Minibinder substitutions against an Oscillospiraceae ribonuclease P protein

A tyrosine on a helix rich in lysine and arginine marked this site on the ribonuclease P protein component from Oscillospiraceae. Beside it lay a partly hydrophobic sheet bordered by positively charged loops. All structures and effects described here came from a structural model and were plausible predictions, untested by experiment.

Target sequence: MSDALTLKEKREFSRAYKRGRSFVSPLLVTYVIKNNSNNLRYGITTGKKIGKAVQRNRARRVIRAAFYMLEGNLKQGYDIVFVARGKTPYVKSTEVLSCMQSHLKTAGLIIED

Starting binder sequence: PPLFTDKEMDELYFDAFMEFNEFMEEFSGTIVDRAKKAGASPAIVKQVRKKLAELFAALFKQLKEILDILD

Predicted complex (target, then binder):
């Protein structure tokens, strides 16, 4: 089980927005772009409209938990940006997992056994 | 000559998408909240959320195209 690296700089997020594929659903927005490394990297953003710090932290935790469940079945060499939606703090990570898996499957990141 | 440096463009993309995400949440919340107050069923709310997601997917694509003009 590997730990994906996290995105830290604005330009890494901007590159995903600018050049990545996007997927929008009621629980999650996902951007995916190929990087020039052998690593899988991800970032999570939350806006002010999600709620206060508690709600934003819950949203991050729910998204991260869903990503952790998928991580071992994802191809390396991609940057992923997840954007929380208004409902994200109030649902279970398995609900987020369902839409996240759909987005990443369509993007071609799911490893087929 | 370019209007913006690479760094300025990176910041503009980041800021513009963050602001648009804020707008998306506010707009969607207003419509859904008013539908719920009017007695919309869970099935209707689900359909509205799906259509709003489709609308914003198209709008984010156009936002990128606008910013590309400046890049």
């Amino acid at each position: 089980m590997s730990d994906a690296l996290t995105l830290k700089e604005k330009r890494e997020f901007s590159r995903a927005y600018k050049r990545g594929r996007s997927f929008v659903s009621p629980l999650l927005v996902t951007y995916v772009i190929k990087n020039n490394s052998n690593n899988l990297r991800y970032g999570i953003t939350t806006g002010k409209k999600i709620g206060k710090a508690v709600q934003r932290n819950r949203a991050r935790r729910v998204i991260r938990a869903a990503f952790y469940m998928l991580e071992g079945n994802l191809k390396q060499g991609y940057d992923i940006v997840f954007v929380a939606r208004g409902k994200t703090p109030y649902v279970k990570s398995t609900e987020v997992l369902s839409c996240m898996q759909s987005h990443l499957k369509t993007a071609g990141l799911i490893i087929e056994d | 000559p370019p209007l913006f440096t690479d760094k300025e463009m990176d910041e503009l993309y980041f800021d513009a998408f963050m602001e648009f995400n804020e707008f998306m949440e506010e707009f969607s919340g207003t419509i859904v909240d008013r539908a719920k107050k009017a007695g919309a069923s869970p099935a209707i709310v689900k359909q509205v959320r799906k259509k709003l997601a489709e609308l914003f997917a198209a709008l984010f694509k156009q936002l990128k195209e606008i910013l590309d003009i400046l890049d």

The 71-residue minibinder met the site with two helices. Each round made substitutions in the baseline, meaning the best design up to that point, and was compared with it. Substitutions were carried forward only where stated.

1. Y13T shortened a first-helix tyrosine that had rested against target Ser14 and Lys18. Predicted binding was improved, and the variant became the baseline. Thr13 kept only the Ser14 contact, but binder Phe14 reached target Tyr17, binder Lys64 hydrogen-bonded to the target Gly20 backbone, and binder Asp68 paired with target Lys18. Removing the ring may have let both helices settle closer.

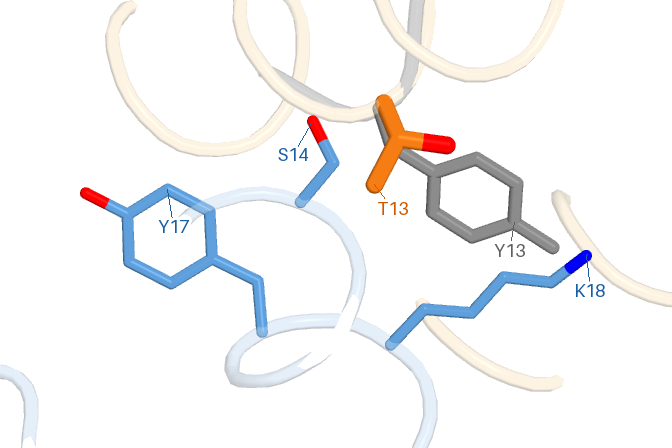
Y13T, with the old side chain in gray, the new one in orange, and target Ser14, Tyr17 and Lys18 in blue. The close-ups each come from a single predicted structure, whose polar contacts are dashed; only those that persist from model to model count as bonds in the text.

2. F56H replaced a second-helix phenylalanine that had no consistent contact with the target. The variant scored below the baseline. His56 met target Val24, and contacts formed with target Ser22 and Tyr31, but binder Glu22 loosened from target Lys48 and Lys49, and binder Met24 left target Arg85. The more polar ring may have shifted the helices at the expense of the loop contacts.

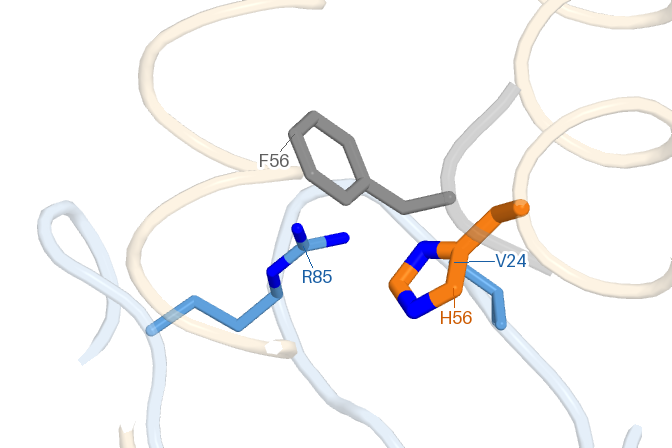
F56H beside target Val24 and Arg85.

3. F14K put a positive charge in place of a ring that lay against target Lys10, Phe13 and Tyr17, at a position with a backbone hydrogen bond to target Ser14. Predicted binding was greatly reduced, and the binder could not be placed reliably. Lysine probably gave up aromatic packing while repelling target Lys10.

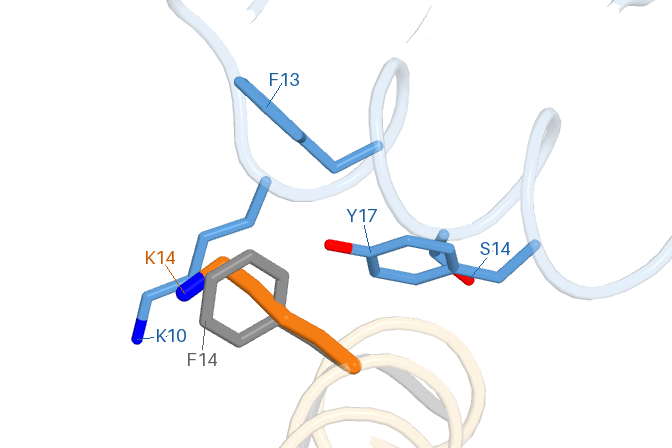
F14K among target Lys10, Phe13, Ser14 and Tyr17.

4. E25K reversed the charge of a glutamate that touched target Lys49, formed a salt bridge with Arg85 and hydrogen-bonded to the Gly86 backbone. It was predicted to be very harmful. No dependable complex emerged, likely because lysine could not accept that hydrogen bond and faced basic residues.

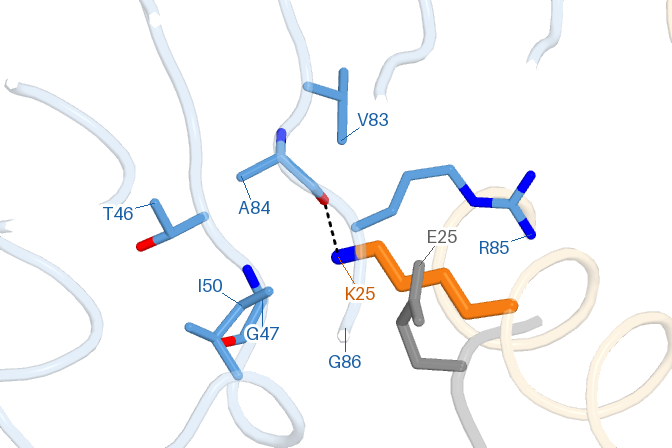
E25K with target residues including Gly47, Arg85 and Gly86.

5. F17V/E22Y/M24R altered the first helix, where Phe17 had touched target Tyr17 and Tyr31, Glu22 had held the target loop from Gly47 to Lys49, and Met24 had leaned on target Arg85. The variant scored far below the baseline, with no trustworthy placement. The lost ring, the lost acid and the arginine near target Arg85 could each have contributed.

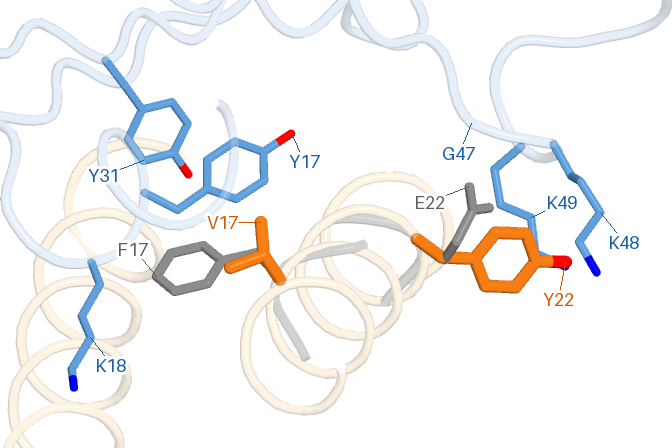
F17V/E22Y overlaid on the baseline pose, with target Tyr17, Tyr31, Lys48 and Lys49.

6. F17D/K50L/D71L replaced the ring against target Tyr17 and Tyr31, a lysine that grazed target Pro26, and the terminal aspartate paired with target Lys18. Predicted binding was sharply reduced, and the binder's position became uncertain. Burying a charge against the tyrosines was a plausible cause, though the round did not separate the substitutions.

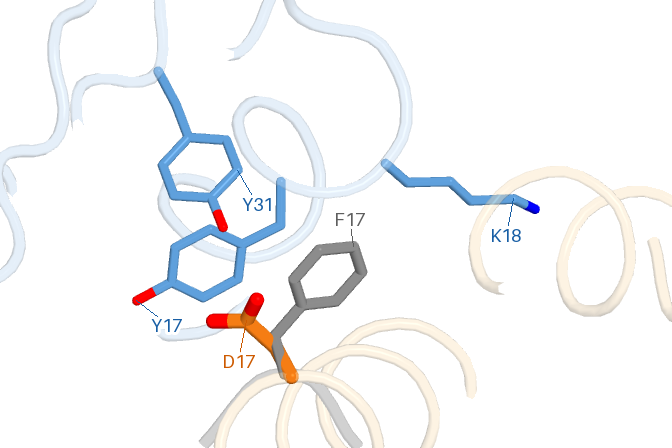
F17D overlaid on the baseline pose, with target Tyr17, Lys18 and Tyr31.

7. E22K/E26F/D71S exchanged three acids. Glu22 had hydrogen-bonded to the backbone of target Lys48 and Lys49, while Glu26 and Asp71 had formed salt bridges with target Lys49 and Lys18, respectively. The combination was predicted to be harmful. Lys22 simply rested on target Lys49, Phe26 hardly reached it, and Ser71 hydrogen-bonded to target Lys18. Poorer charge complementarity was the likely reason.

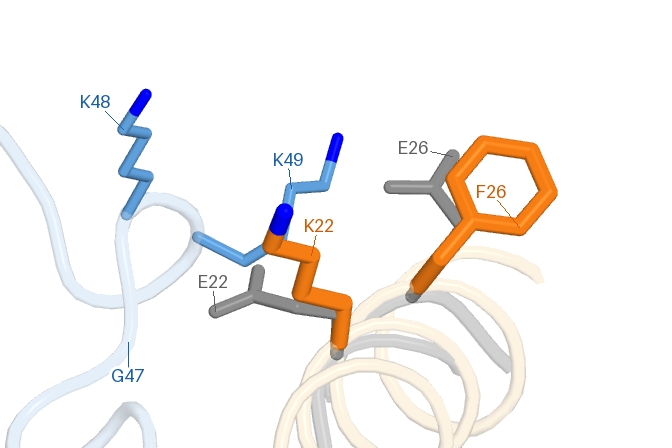
E22K/E26F along target Gly47, Lys48 and Lys49.

8. F14Q placed a neutral amide where the ring had met target Lys10, Phe13 and Tyr17. It scored far below the baseline, and the model settled on no reliable arrangement. Since glutamine added no charge, this round and round 3 together pointed to the loss of the hydrophobic ring itself.

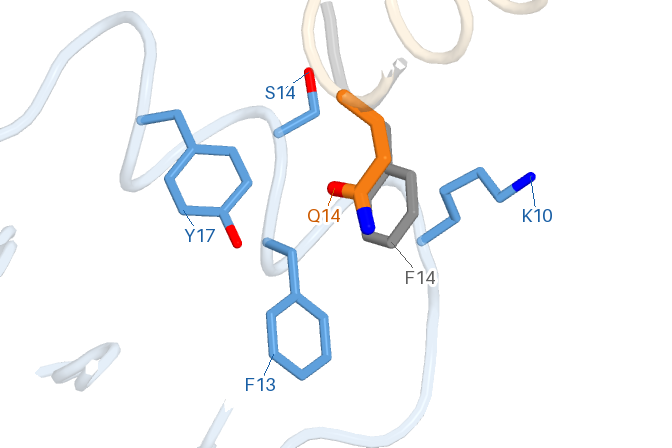
F14Q facing target Lys10, Phe13, Ser14 and Tyr17.

9. F60V trimmed a second-helix ring that had sat on target Val24. Predicted binding was greatly improved, and the substitution joined Y13T in the baseline. Val60 only brushed target Ser22 and Tyr31, and binder Phe14 lost target Tyr17, but binder Phe56 now lay against target Val24, Val29 and Arg85. The smaller side chain probably let the helix fit the sheet better.

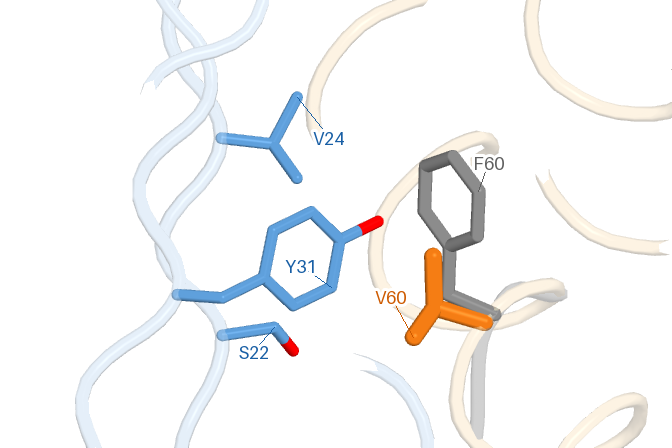
F60V over target Ser22, Val24 and Tyr31.

10. D10W/F56D/A57S changed an aspartate beside target Arg11 and Ser14, the ring on target Val24, Val29 and Arg85, and an alanine on Val24. The set was predicted to be very harmful. Trp10 preserved the aspartate's contacts, but Asp56 kept only Val24, and binder Ser57 and Ala53 came off that valine. Polar side chains probably suited this hydrophobic patch poorly, although the tryptophan could not be ruled out.

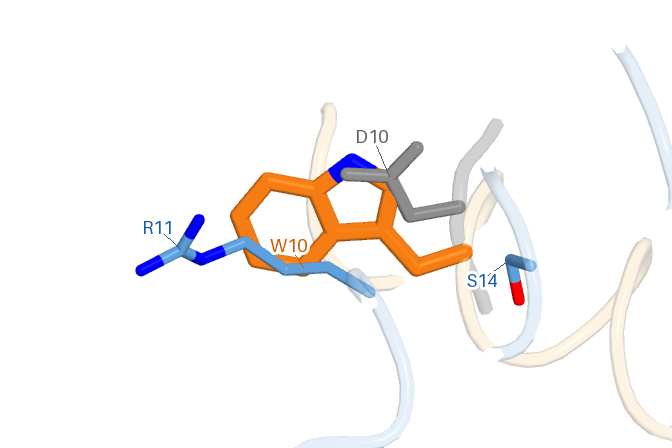
D10W next to target Arg11 and Ser14.

11. M18E/R49E/F56H replaced a methionine on target Thr45, an arginine against target Pro26 and Lys87, and the ring on target Val24, Val29 and Arg85. Predicted binding was greatly reduced. Glu18 gained a hydrogen bond to target Tyr17 and Glu49 a salt bridge to target Lys87, while His56 kept only Val24, and binder Ala53 and Ala57 lost nearby contacts. The new polar bonds may not have repaid the lost packing and the cost of partly burying Glu18.

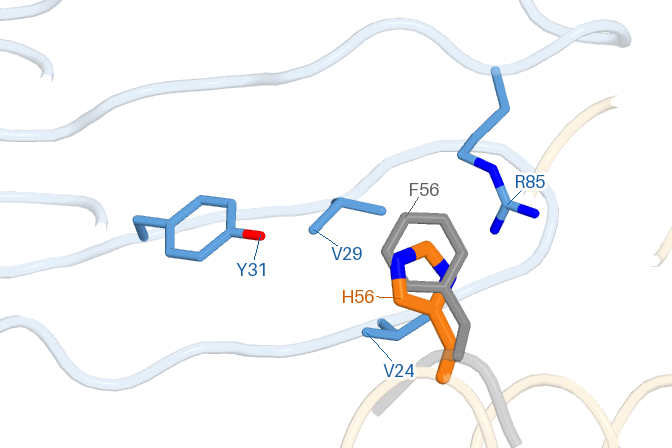
F56H with target Val24, Val29, Tyr31 and Arg85.

12. D10Y/E25D/L67D changed the aspartate near target Arg11, the glutamate paired with target Arg85, and a leucine resting on target Lys18. The variant scored far below the baseline. Tyr10 touched target Arg11 and Ser14 without the former backbone hydrogen bond, Asp25 kept the salt bridge, and Asp67 only skimmed target Tyr17 and Lys18. Losing either the acid at position 10 or the leucine's packing may have been responsible.

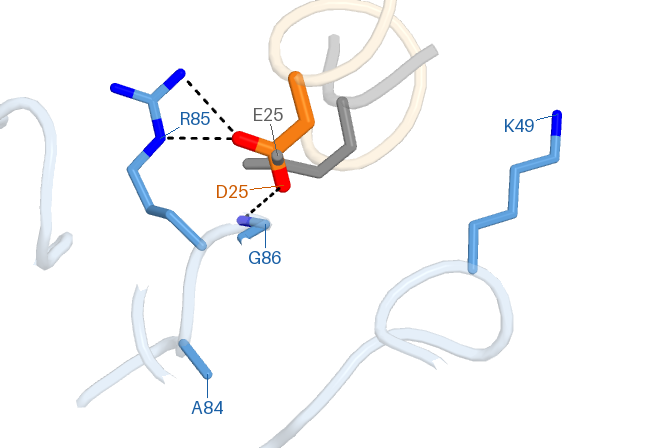
E25D near target Lys49, Ala84, Arg85 and Gly86.

13. E25D alone shortened the acid that contacted target Lys49, Arg85 and Gly86. Predicted binding was essentially unchanged, and the baseline stayed. Asp25 let go of Lys49 but retained the Arg85 salt bridge and the Gly86 backbone bond. The carboxylate apparently mattered more than its reach, which pointed to the other substitutions in round 12.

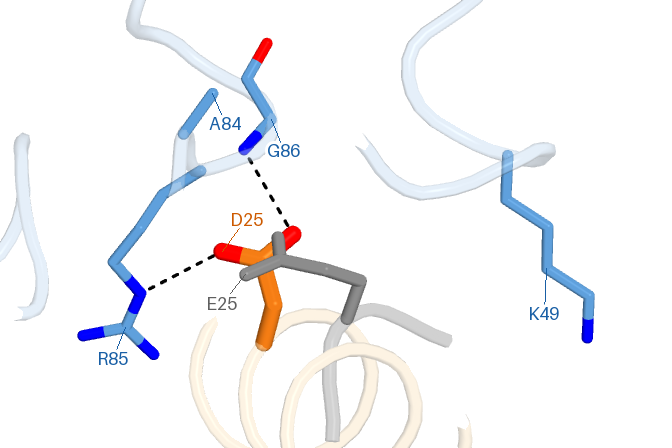
E25D with target Lys49, Ala84, Arg85 and Gly86.

14. E22Q neutralized the glutamate that lay along target Gly47 and hydrogen-bonded to the backbone of Lys48 and Lys49. It was predicted to be harmful. Gln22 kept only the Gly47 contact. With size nearly constant, the result suggested that this loop's backbone amides and lysines favored a negatively charged acceptor.

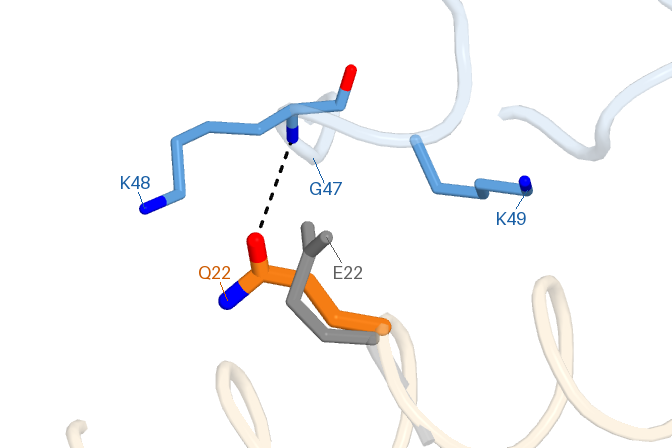
E22Q beside target Gly47, Lys48 and Lys49.

15. E25D/R49Q/K64Q shortened the acid at target Arg85 and removed two positive charges. Binder Arg49 had touched target Pro26 and Lys87, and binder Lys64 had touched target Lys18 and bonded to the Gly20 backbone. The set was predicted to be helpful and entered the baseline. Asp25 kept its polar bonds, Gln49 touched only Pro26, and Gln64 added a hydrogen bond to the target Tyr17 backbone. Binder Asn21 and Val60 also engaged target Tyr31. As E25D alone had been harmless, the glutamines probably helped through less repulsion or the added bond, though neither was isolated.

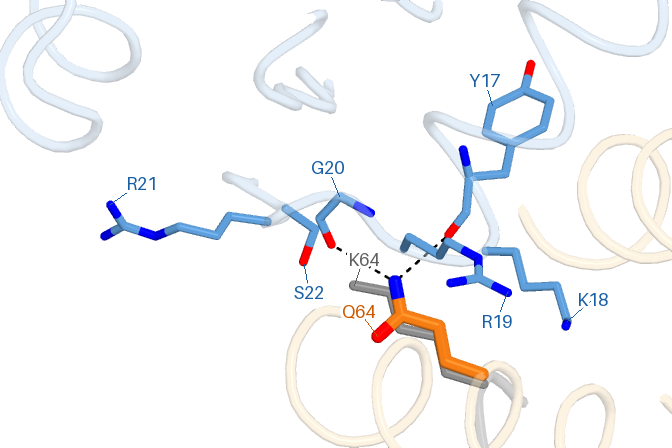
K64Q along the target stretch from Tyr17 to Ser22.

16. F14D/F17K/D68N replaced the ring on target Lys10 and Phe13, the ring on target Tyr17 and Tyr31, and an aspartate paired with target Lys18. Predicted binding was severely reduced. Asp14 formed a salt bridge with Lys10 but lost Phe13, Lys17 still lay against the tyrosines, and Asn68 traded the salt bridge for a bond to the Lys18 backbone. A new ion pair seemed unable to make up for these losses.

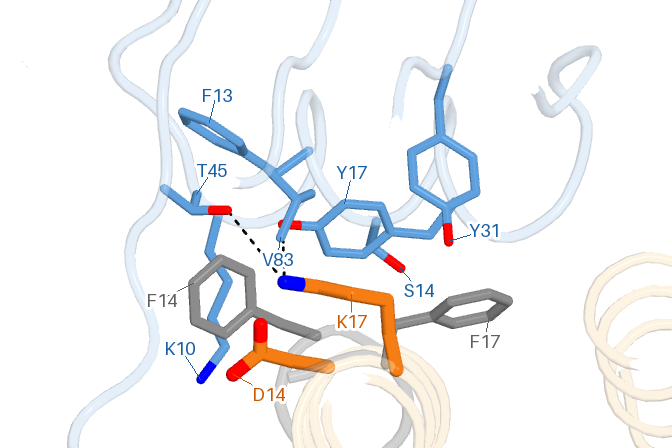
F14D/F17K with target residues including Lys10, Phe13, Tyr17 and Tyr31.

17. F17Y/M18V/A57V changed the ring on target Tyr17 and Tyr31, the methionine on target Thr45, and an alanine just within reach of target Ser22 and Val24. The variant scored about level with the baseline and was not kept. The binder's new tyrosine retained both ring contacts and hydrogen-bonded to the target Tyr17 backbone. Val18 made no lasting contact, while Val57 met target Val24. Small gains and losses may have cancelled.

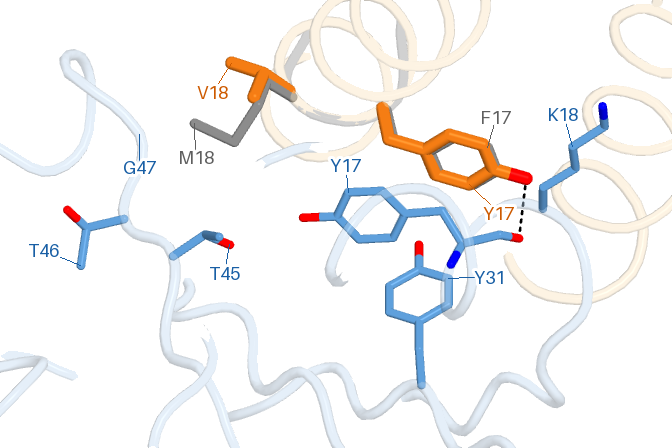
F17Y/M18V with target residues including Tyr17, Tyr31 and Thr45.

18. F56H was made alone again, this time with the phenylalanine lying on target Val24, Val29 and Arg85. It was predicted to be harmless but offered no gain, so Phe56 stayed. His56 touched only Val24. The contacts did not explain why this loss was tolerated, but the contrast with round 2 suggested that the effect depended on the surrounding binder residues.

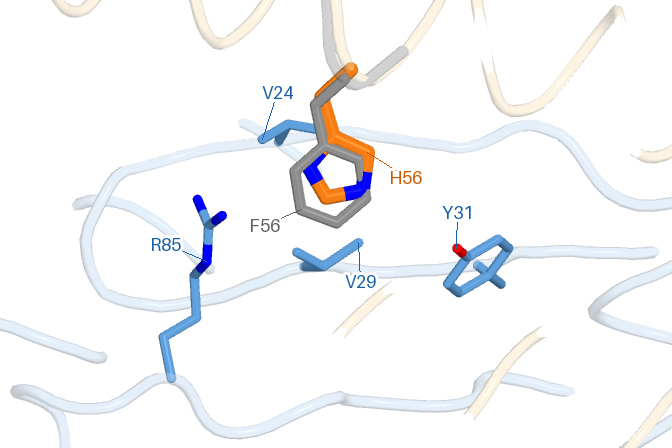
F56H over target Val24, Val29, Tyr31 and Arg85.

19. Q64D put a shorter, acidic side chain in place of the glutamine that touched target Lys18 and hydrogen-bonded to the backbone of Tyr17 and Gly20. Predicted binding was greatly reduced. Asp64 still touched Lys18 but made neither bond, and binder Leu67 and Asp71 lost packing against that lysine. The backbone partners were probably carbonyl oxygens, to which aspartate could not donate a hydrogen bond.

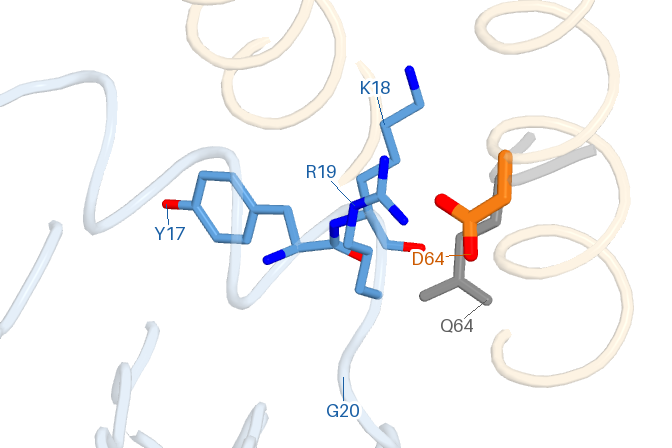
Q64D beside target Tyr17, Lys18, Arg19 and Gly20.

The best design overall was the baseline from round 15, carrying Y13T/E25D/R49Q/F60V/K64Q. It scored far above the starting design, and its interface was predicted with confidence.

Final binder sequence: PPLFTDKEMDELTFDAFMEFNEFMDEFSGTIVDRAKKAGASPAIVKQVQKKLAELFAALVKQLQEILDILD

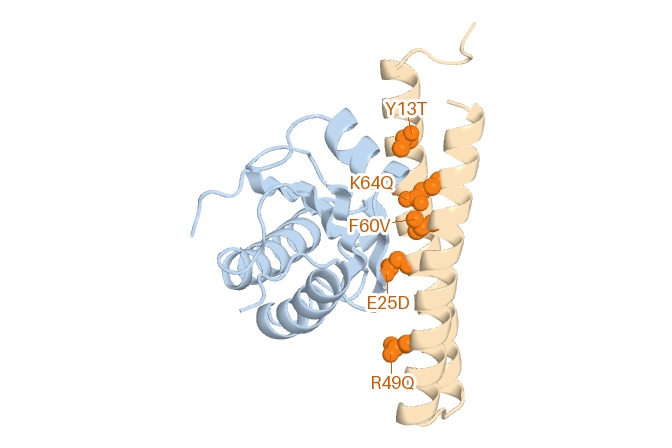
The whole final complex, with the target in pale blue, the binder in pale orange, and side chains that differ from the start as orange spheres.

On the binder's first helix, the predictions favored an aromatic patch followed by an acidic one. Position 14 called for phenylalanine against target Lys10 and Phe13. Position 17 appeared to suit phenylalanine or tyrosine against target Tyr17 and Tyr31, although it was never varied alone. Glutamate was preferred at 22 for the backbone of target Lys48 and Lys49, and either acid served at 25 for target Arg85 and Gly86. At 13, threonine was favored over the bulkier tyrosine.

On the second helix, the predictions favored a compact valine at 60, a largely nonpolar face toward target Val24, and a ring at 56, where histidine was tolerated only in the final baseline. They also favored a hydrogen-bond donor at 64, with the best design carrying neutral glutamine at both 49 and 64. They argued against polar replacements for binder Phe14, removing the negative charge at 22 or reversing it at 25, and probably against any charge at 17. Despite the target's many basic residues, added acids were no general remedy: variants that placed them against its hydrophobic patches or likely backbone carbonyls scored far below the baseline.